The target, a (2Fe-2S)-binding protein from Actinomycetes or possibly one domain of it: MAHVLRQVTEDLILIAMGGRRVLAQADCPHRGGRLLFSHVNERTLRISCPLHLSSFDIVDGKVASGPACDPLRIHAVLPEEGELP

The starting antibody Fv: VH: EVQLQESGPSLVKPSQTLSLTCSVTGDSVSSGSSSWIRKFPGNKLEYMGYIASSGRTKYHPSLKSRISITRDTSKNQYYLQLNSVTTEDTATYYCARELMIYWGQGTSVTVSS VL: DIVLTQSPATLSVTPGDSVSLSCRASQSIKIALHWYQQKSHESPRLLIKYQMILESGIPSRFSGSGSGTDFTLSINSVETEDFGMYFCQQARSNPYTFGGGTKLEIK

Computed backbone of the complex, before any changes:
């Protein structure tokens, strides 16, 4: 499956994969790694920060693994169809 | 739970510098973008600028020469400094965060001799 | 600067009416359009973000539609607490700009 990571604003990233589209904080809550350059797992719907490998579920932002203690902040859930920002 | 409160003078003389503080509770100032907006008499809103989580700033072009937005993460506050004010800067000033989801109550500032 | 033109300037209605407020952008802003309500002596309150997403805690009678340059805020069955000012705001490009507002008032 294809995925999309797109920097929408300096602090906001679009994550689209597995039929889900979310707008989330652009920097990892652990130490600010830029999530635009993350590894993604489309099967598990997880995004992994490149700096210290914290990973997050994109549906609810919960920490899946790694050193992060705070969840990834999800600012919006976009419809599965329609124009992307 | 996230709360913002503006503080600062309500009266400033022309040519002086307007300095305002936004105190943030319930979130860290460094975890997202922090903005200043003002509302002029007559209900016109103006987005003045922001400081991003990275510390990078972006300002309205008409204000660029006299505006500064800064923050102090240890106090969990961010600030507006507007130099060389005139009566045209009379407005209600709001701080806002998280893509303007959270707003302060606003503080009225009059520029008058 | 991207100019947002809101119409009408004033909309007089009776509680229970359904209404639509217009916001037109001078160039495409895709879906980067937010709607705010501001009542007298209060701060603006975010209603709709990214033209269609209802902010948490906002009644479902509010909805947003449109894209590109033409946007609509709809209120299904206006309630007495809905009277006040409504502003659209674009977040596509700096400087972010607001529309001039629509006043929703009781007929």
């Amino acid at each position: 499956m294809a995925h999309v990571l797109r920097q929408v604003t300096e602090d906001l990233i679009l994550i689209a994969m597995g039929g889900r589209r979310v707008l989330a904080q652009a920097d990892c809550p652990h130490r600010g790694g830029r999530l635009l350059f993350s590894h993604v797992n489309e099967r598990t719907l997880r995004i992994s920060c490149p700096l210290h490998l914290s990973s997050f579920d994109i549906v609810d932002g919960k920490v899946a693994s790694g050193p992060a203690c705070d969840p990834l902040r999800i600012h919006a859930v976009l419809p599965e169809e329609g124009e992307l920002p | 739970e996230v709360q913002l409160q503006e503080s600062g003078p309500s009266l400033v003389k022309p040519s002086q510098t307007l300095s305002l503080t936004c105190s943030v509770t319930g979130d860290s100032v460094s975890s997202g973008s922090s903005s200043w907006i003002r509302k002029f008499p007559g209900n016109k809103l103006e987005y003045m600028g922001y400081i991003a989580s990275s510390g990078r700033t972006k300002y309205h072009p008409s204000l660029k020469s006299r505006i500064s937005i800064t923050r102090d993460t240890s106090k969990n506050q961010y600030y507006l400094q507007l130099n060389s004010v005139t009566t045209e800067d009379t407005a209600t000033y709001y701080c806002a965060r998280e893509l303007m989801i959270y707003w302060g109550q606003g503080t009225s500032v009059t520029v008058s001799s | 600067d991207i100019v947002l033109t809101q119409s009408p300037a004033t909309l007089s209605v009776t509680p229970g009416d359904s209404v639509s407020l217009s916001c037109r952008a001078s160039q495409s802003i895709k879906i980067a359009l937010h709607w705010y309500q501001q009542k007298s002596h209060e701060s603006p309150r975010l209603l709709i973000k990214y033209q269609m997403i209802l902010e948490s805690g906002i009644p479902s009678r509010f909805s947003g539609s449109g894209s590109g340059t033409d946007f609509t805020l709809s209120i299904n069955s206006v309630e007495t607490e809905d009277f006040g000012m409504y502003f659209c705001q674009q977040a596509r490009s700096n400087p972010y700009t607001f529309g001039g507002g629509t006043k929703l008032e009781i007929k």

The site includes the target's acidic Glu10 and Asp11, a strand and loop bearing His75 and Arg73, and nonpolar residues such as Val8, Leu12 and Leu23. Numbering is sequential along each chain. All structures and changes in binding here are computed by a model, not measured.

Is light-chain Tyr50Leu an upgrade, given that the tyrosine rests against target Leu12 and Leu23?

No, it is a predicted downgrade. The variant has no reliable placement on the target, suggesting that leucine cannot cover this nonpolar patch as the broad ring does.

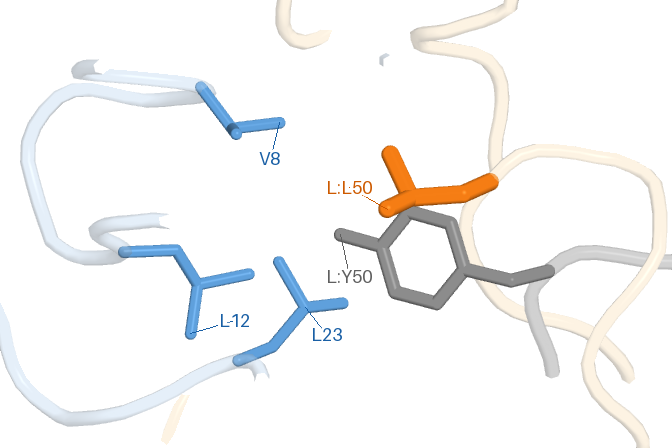
Light-chain Tyr50Leu is shown with target Val8, Leu12 and Leu23, with the old side chain gray, the new one orange and target residues blue. The close-ups each come from a single predicted structure, whose polar contacts are dashed; some don't hold up in repeat predictions, and the text doesn't count them.

Heavy-chain Ser33 makes a backbone hydrogen bond to target Asp11, and light-chain Lys30 lies against target Glu83. Are Ser33Asn and Lys30His likely to reinforce the interaction?

No, they are expected to undermine it. The modelled complex is uncertain, and neither substitution can be blamed individually.

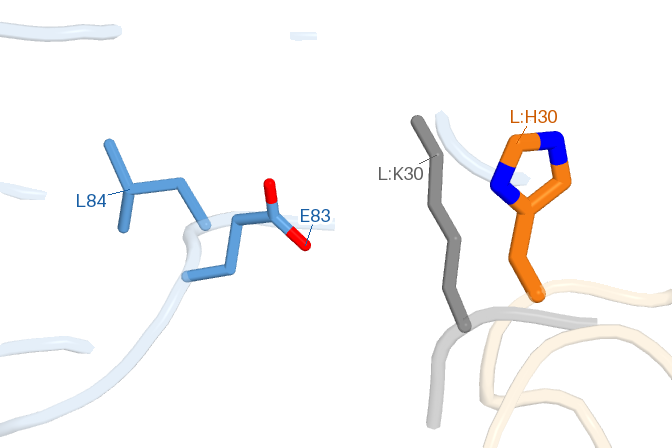
Light-chain Lys30His is shown with target Glu83 and Leu84.

Is heavy-chain Gly32Arg, at a glycine that only grazes target Asp11, better, worse or a tie?

Worse, by prediction. No dependable binding arrangement emerges, possibly because the added positive charge lies near target Arg73.

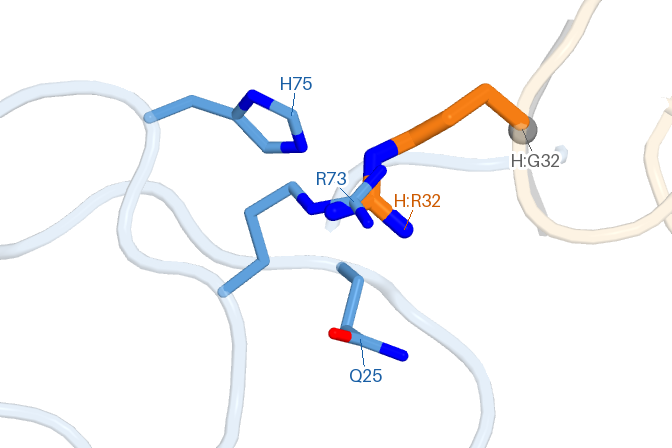
Heavy-chain Gly32Arg is overlaid on the earlier pose, with target Gln25, Arg73 and His75.

Light-chain Ile31 and Met52 sit against target Pro85 and Pro79, respectively. Is Ile31Leu with Met52Phe an upgrade?

No, the pair is a computed downgrade, with no trustworthy fit. Both positions stay hydrophobic, so shape may be the difficulty at either one.

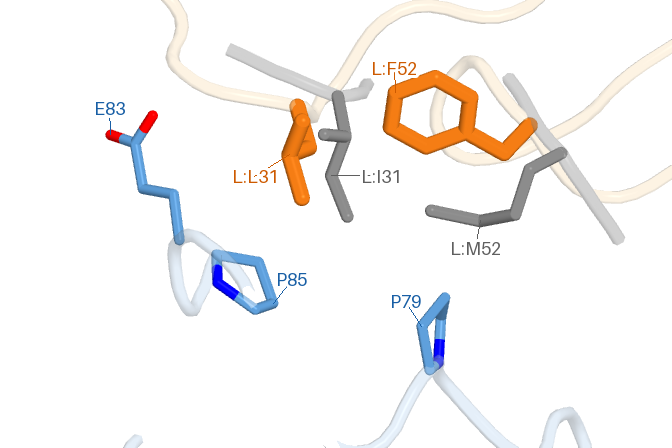
Light-chain Ile31Leu and Met52Phe appear with target Pro79, Glu83 and Pro85.

Is the interaction likely to be reinforced by heavy-chain Ser54Asp, where the serine hydrogen-bonds to target Glu10?

No, it is predicted to be severely undermined. The antibody cannot be placed with confidence. Replacing a hydrogen-bond donor with a carboxylate beside a glutamate probably turns attraction into repulsion.

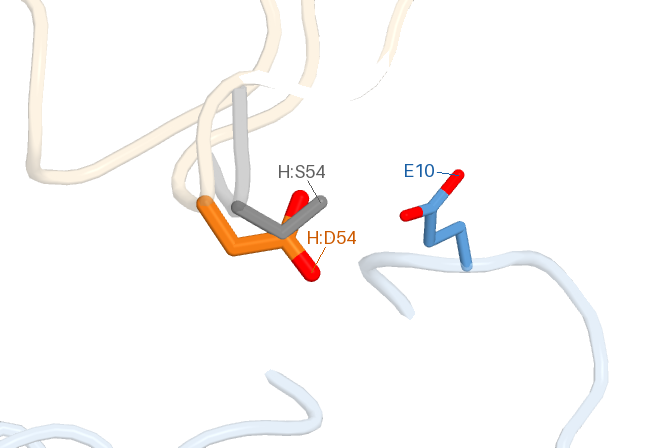
Heavy-chain Ser54Asp is overlaid on the earlier pose, with target Glu10.

Heavy-chain Ser53 hydrogen-bonds to target Asp11 through both backbone and side chain. Does Ser53Lys come out better, worse or tied?

Far worse in the model, which finds no convincing complex. Although lysine's charge complements aspartate, its long side chain may not fit where a small hydroxyl does.

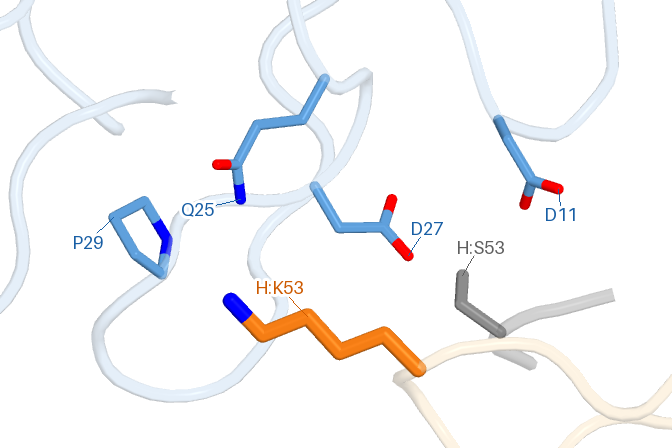
Heavy-chain Ser53Lys is shown with target Asp11, Gln25, Asp27 and Pro29.

Heavy-chain Ser53Ala removes that same hydroxyl, while light-chain Lys49Thr replaces a framework lysine bonded to the backbone of target His75. Is this variant an upgrade?

No, it is a predicted downgrade, and its placement is unresolved. Alanine has no side-chain donor and threonine has little reach, so either could cost a hydrogen bond.

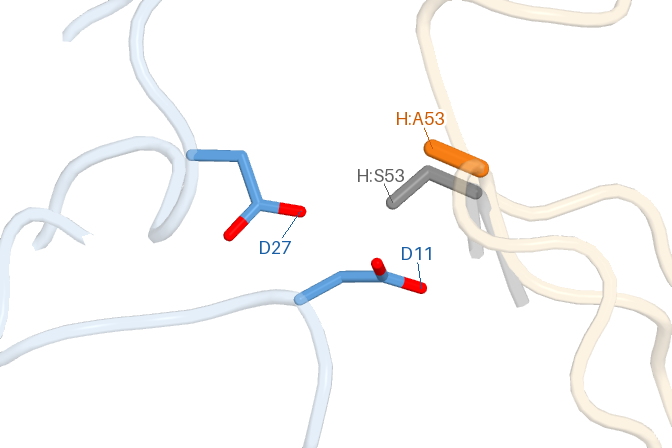
Heavy-chain Ser53Ala is overlaid on the earlier pose, with target Asp11 and Asp27.

Heavy-chain Glu98 lies against target Arg73 and forms a salt bridge with it. Is Glu98Asp likely to reinforce the interaction?

Yes, reinforcement is predicted, and this becomes the best design so far. Aspartate keeps the salt bridge without the packing. The contacts alone do not explain the gain, though a shorter side chain may lose less freedom on binding.

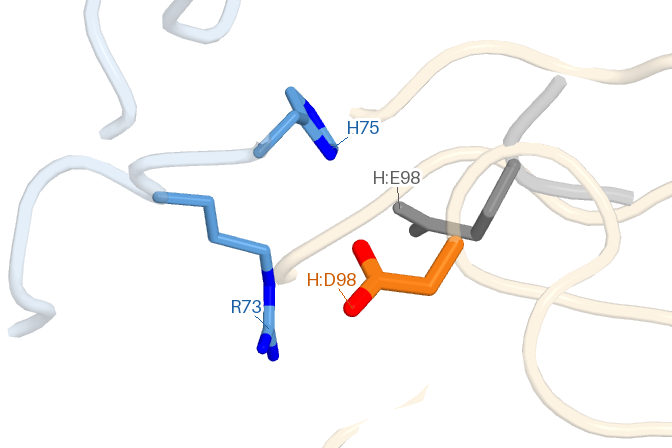
Heavy-chain Glu98Asp appears with target Arg73 and His75.

Heavy-chain Tyr50 only brushes target Glu10 and Asp11, and light-chain Lys30 now has no consistent contact. Is Tyr50Lys with Lys30Met better, worse or a tie?

Worse than the best design so far, as computed. Without a dependable structure the cause is unclear, but adding a positive charge near the acidic pair is evidently no guarantee of improvement.

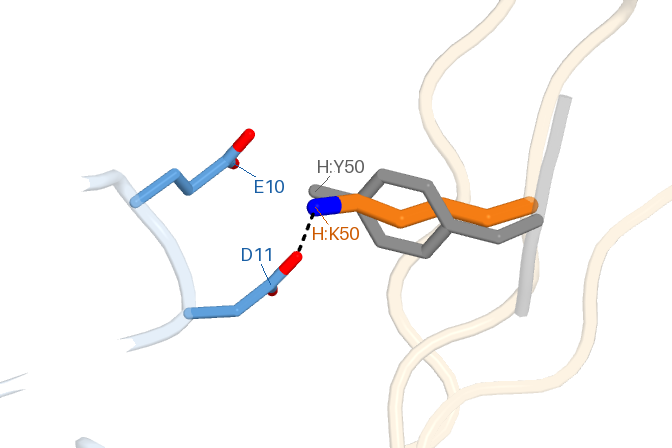
Heavy-chain Tyr50Lys is shown with target Glu10 and Asp11.

Heavy-chain Arg97 sits near the like charge of target Arg73, and light-chain Tyr96 skims target Thr9. Is Arg97Lys with Tyr96Asp an upgrade?

No, the model makes it a downgrade, although heavy-chain Ser53 gains a hydrogen bond to target Gln25. The lysine leaves a positive charge beside Arg73, and the aspartate makes no lasting contact. The variant plausibly gives up a useful ring without relieving the repulsion.

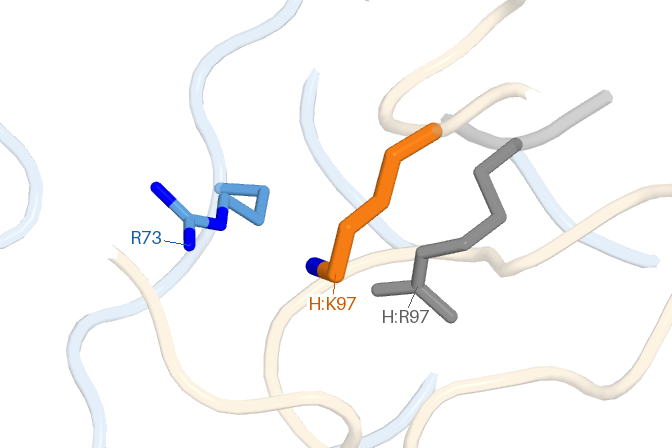
Heavy-chain Arg97Lys appears with target Arg73.

Heavy-chain Asp98 bridges to target Arg73, and light-chain Ile31 rests on target Pro85. Are Asp98Glu and Ile31Leu likely to reinforce the interaction?

No, they are expected to weaken it, and no reliable complex results. Undoing the earlier gain at heavy-chain position 98 probably contributes, while the leucine's share is unknown.

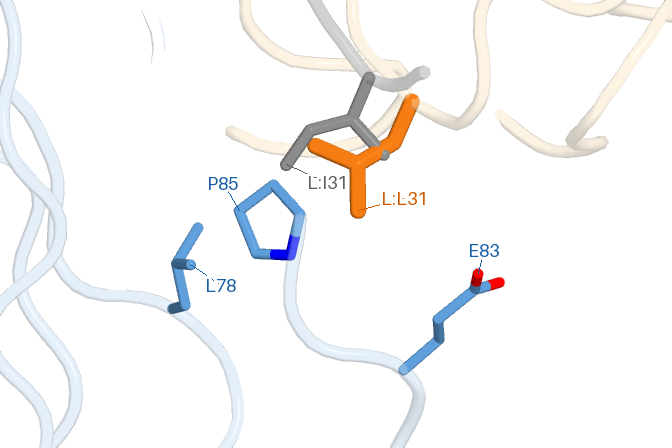
Light-chain Ile31Leu is shown with target Leu78, Glu83 and Pro85.

In the best design so far, heavy-chain Gly32 and Ala52 scarcely reach target Arg73 and Asp11, respectively. Is Gly32Tyr with Ala52Arg better, worse or a tie?

Better, by prediction, and both are carried forward. The tyrosine lies against target Gln25, Asp70 and Arg73 and hydrogen-bonds to the backbone of Pro71. The arginine forms a salt bridge with target Glu10 and bonds to its backbone.

Nearby, heavy-chain Ser28 and Ser31 gain backbone hydrogen bonds to target Asp70 and Gln25, and heavy-chain Arg97 no longer sits close to target Arg73. Filling underused space with complementary side chains probably helps, though the credit cannot be divided.

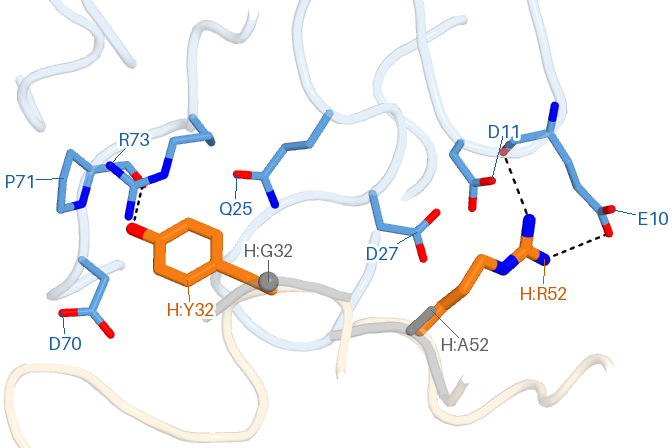
Heavy-chain Gly32Tyr and Ala52Arg appear with target Glu10, Asp11, Gln25, Asp27, Asp70, Pro71 and Arg73.

Heavy-chain Lys58 and Asp98 make packing contacts and salt bridges with target Glu10 and Arg73, respectively. Is Lys58Arg with Asp98Trp an upgrade?

Yes, it is a predicted upgrade, and both substitutions are kept. Arginine preserves the bridge to Glu10, while tryptophan lies against Arg73 without one. Heavy-chain Arg52 gains packing with target Asp11, as heavy-chain Tyr50 loses its hold on that residue. An aromatic ring can interact favorably with arginine, which may offset the lost bridge, but either substitution could drive the gain.

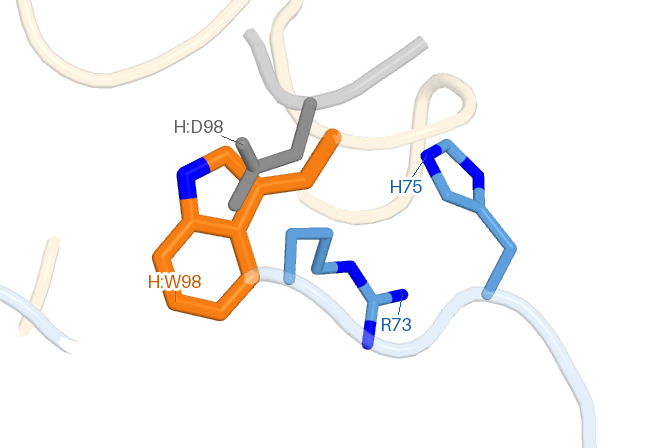
Heavy-chain Asp98Trp is shown with target Arg73 and His75.

Heavy-chain Tyr50 now hydrogen-bonds to target Glu10, and light-chain Tyr50 covers target Leu12, Leu23 and Ala76. Is heavy-chain Tyr50Arg with light-chain Tyr50Ile likely to reinforce the interaction?

No, the model expects it to be undermined. The arginine bridges to target Glu10 and Asp11, but heavy-chain Arg52 loses some contacts with them, and the isoleucine only grazes target Leu23 and Ala76. Uncovering the nonpolar patch is a plausible cost, consistent with light-chain Tyr50Leu.

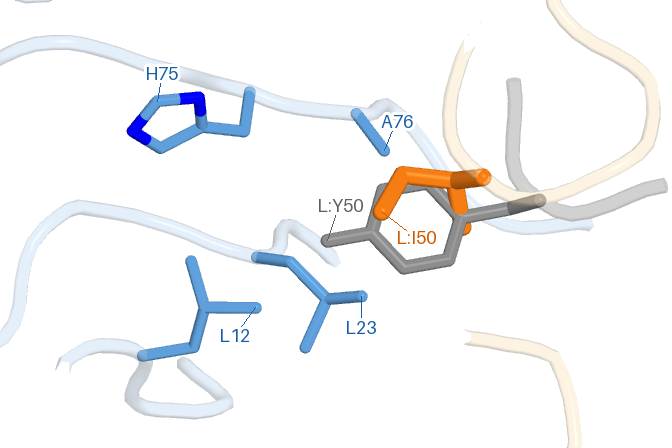
Light-chain Tyr50Ile appears with target Leu12, Leu23, His75 and Ala76.

Heavy-chain Trp98 leans on target Arg73, while light-chain Ala32 has no regular partner. Does Trp98Asp with Ala32Leu come out better, worse or tied?

Better, as computed, making this the best design so far. Aspartate keeps the packing, restores the Arg73 salt bridge and hydrogen-bonds to target His75, while leucine reaches target Val8. Heavy-chain Tyr50 regains its hold on target Asp11, and heavy-chain Arg52 trades some packing for a salt bridge to Asp11. Both the polar contacts and the new hydrophobic one may contribute, so this does not establish aspartate as superior to tryptophan.

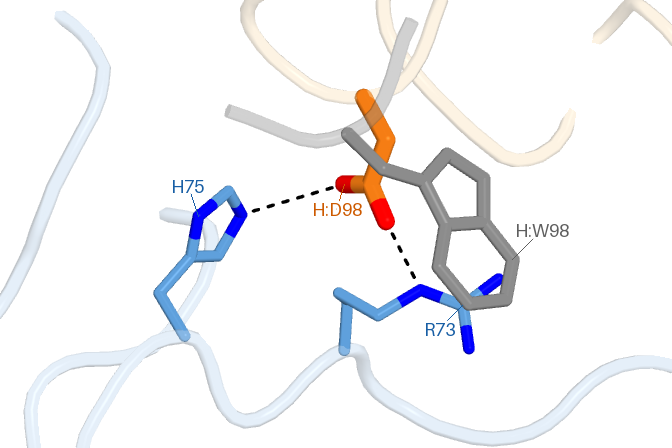
Heavy-chain Trp98Asp is shown with target Arg73 and His75.

Light-chain Lys30 now rests on target Pro85, and light-chain Asn94 hydrogen-bonds to target Glu10. Is Lys30Ser with Asn94Ser an upgrade?

No, the prediction is more of a sidegrade, and it is not kept. Both serines make only glancing contact, and heavy-chain Arg52 loses its salt bridge to target Glu10. The contacts do not explain why these losses cost so little.

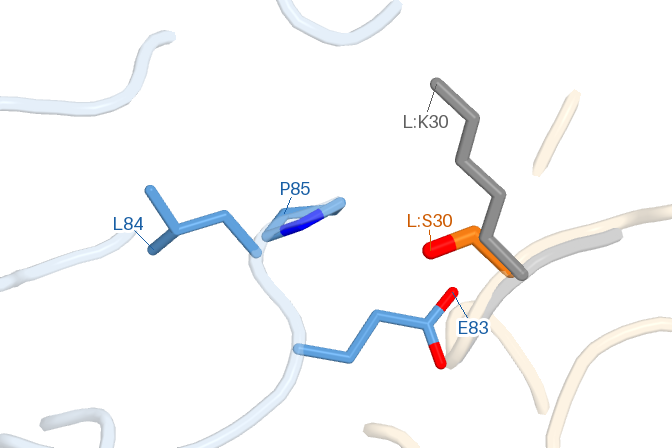
Light-chain Lys30Ser appears with target Glu83, Leu84 and Pro85.

Heavy-chain Ile101 just brushes target His75, and light-chain Ile31 sits against target Pro85. Are Ile101Met and Ile31Leu likely to reinforce the interaction?

No, predicted binding stays about as it is, and neither is carried forward. Methionine still only brushes His75, and leucine lightly touches target Glu83 and Pro85. These contacts may be too peripheral for conservative substitutions to matter much here.

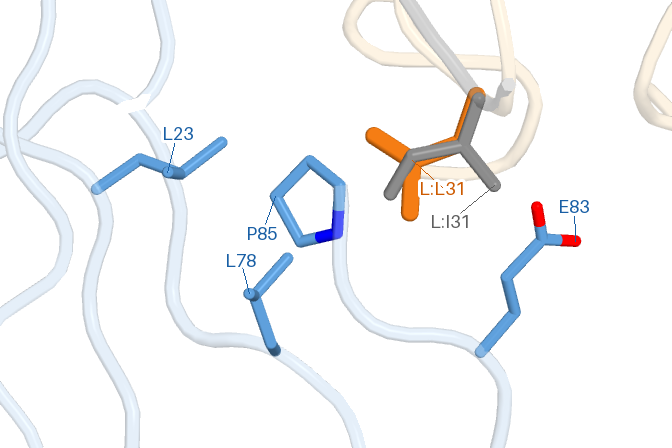
Light-chain Ile31Leu is shown with target Leu23, Leu78, Glu83 and Pro85.

Which design is best overall?

It carries heavy-chain Gly32Tyr, Ala52Arg, Lys58Arg and Glu98Asp, together with light-chain Ala32Leu. Its interface is modelled with confidence, and its predicted binding is far better than that of the starting design.

Its sequence: VH: EVQLQESGPSLVKPSQTLSLTCSVTGDSVSSYSSSWIRKFPGNKLEYMGYIRSSGRTRYHPSLKSRISITRDTSKNQYYLQLNSVTTEDTATYYCARDLMIYWGQGTSVTVSS VL: DIVLTQSPATLSVTPGDSVSLSCRASQSIKILLHWYQQKSHESPRLLIKYQMILESGIPSRFSGSGSGTDFTLSINSVETEDFGMYFCQQARSNPYTFGGGTKLEIK

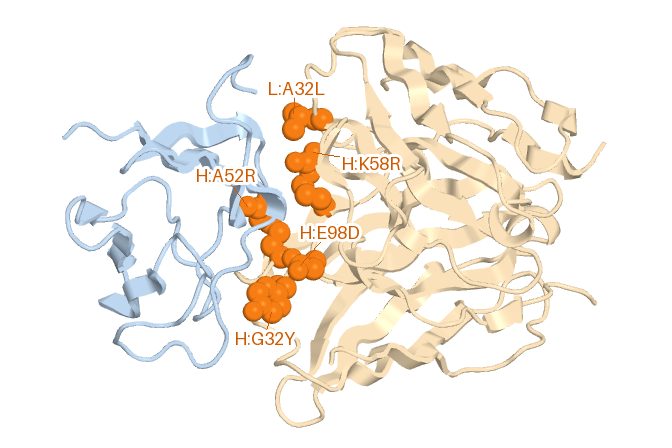
The whole final complex is shown with the target pale blue, the binder pale orange and the side chains that differ from the start as orange spheres.

What does this target want from a binder?

The predictions favor positive charges and hydrogen-bond donors around target Glu10 and Asp11. Heavy-chain Arg52 bridges to both and to target Asp27, heavy-chain Arg58 pairs with Glu10, and heavy-chain Tyr50 and light-chain Tyr96 bond to Asp11. Around target Arg73, they favor acidic and aromatic partners: heavy-chain Asp27, Tyr32 and Asp98. At position 98, aspartate outperforms glutamate, and tryptophan also appears in an improved variant. Of the retained substitutions, only Glu98Asp shows its benefit alone.

On the nonpolar surface, the favored design keeps the ring of light-chain Tyr50 over target Leu12, Leu23 and Ala76, with light-chain Leu32 on target Val8 and light-chain Met52 on target Pro79. It also keeps small serines at heavy-chain positions 53 and 54, which end up against the target loop around Cys28 and Gly32.

The predictions argue most strongly against lysine at heavy-chain position 53 and aspartate at 54. They also disfavor arginine at heavy-chain position 32 and an aliphatic replacement for light-chain Tyr50. Both variants with a positive residue in place of heavy-chain Tyr50 fare worse, though each carries a second substitution. Complementary charge appears to help only where the side chain also fits.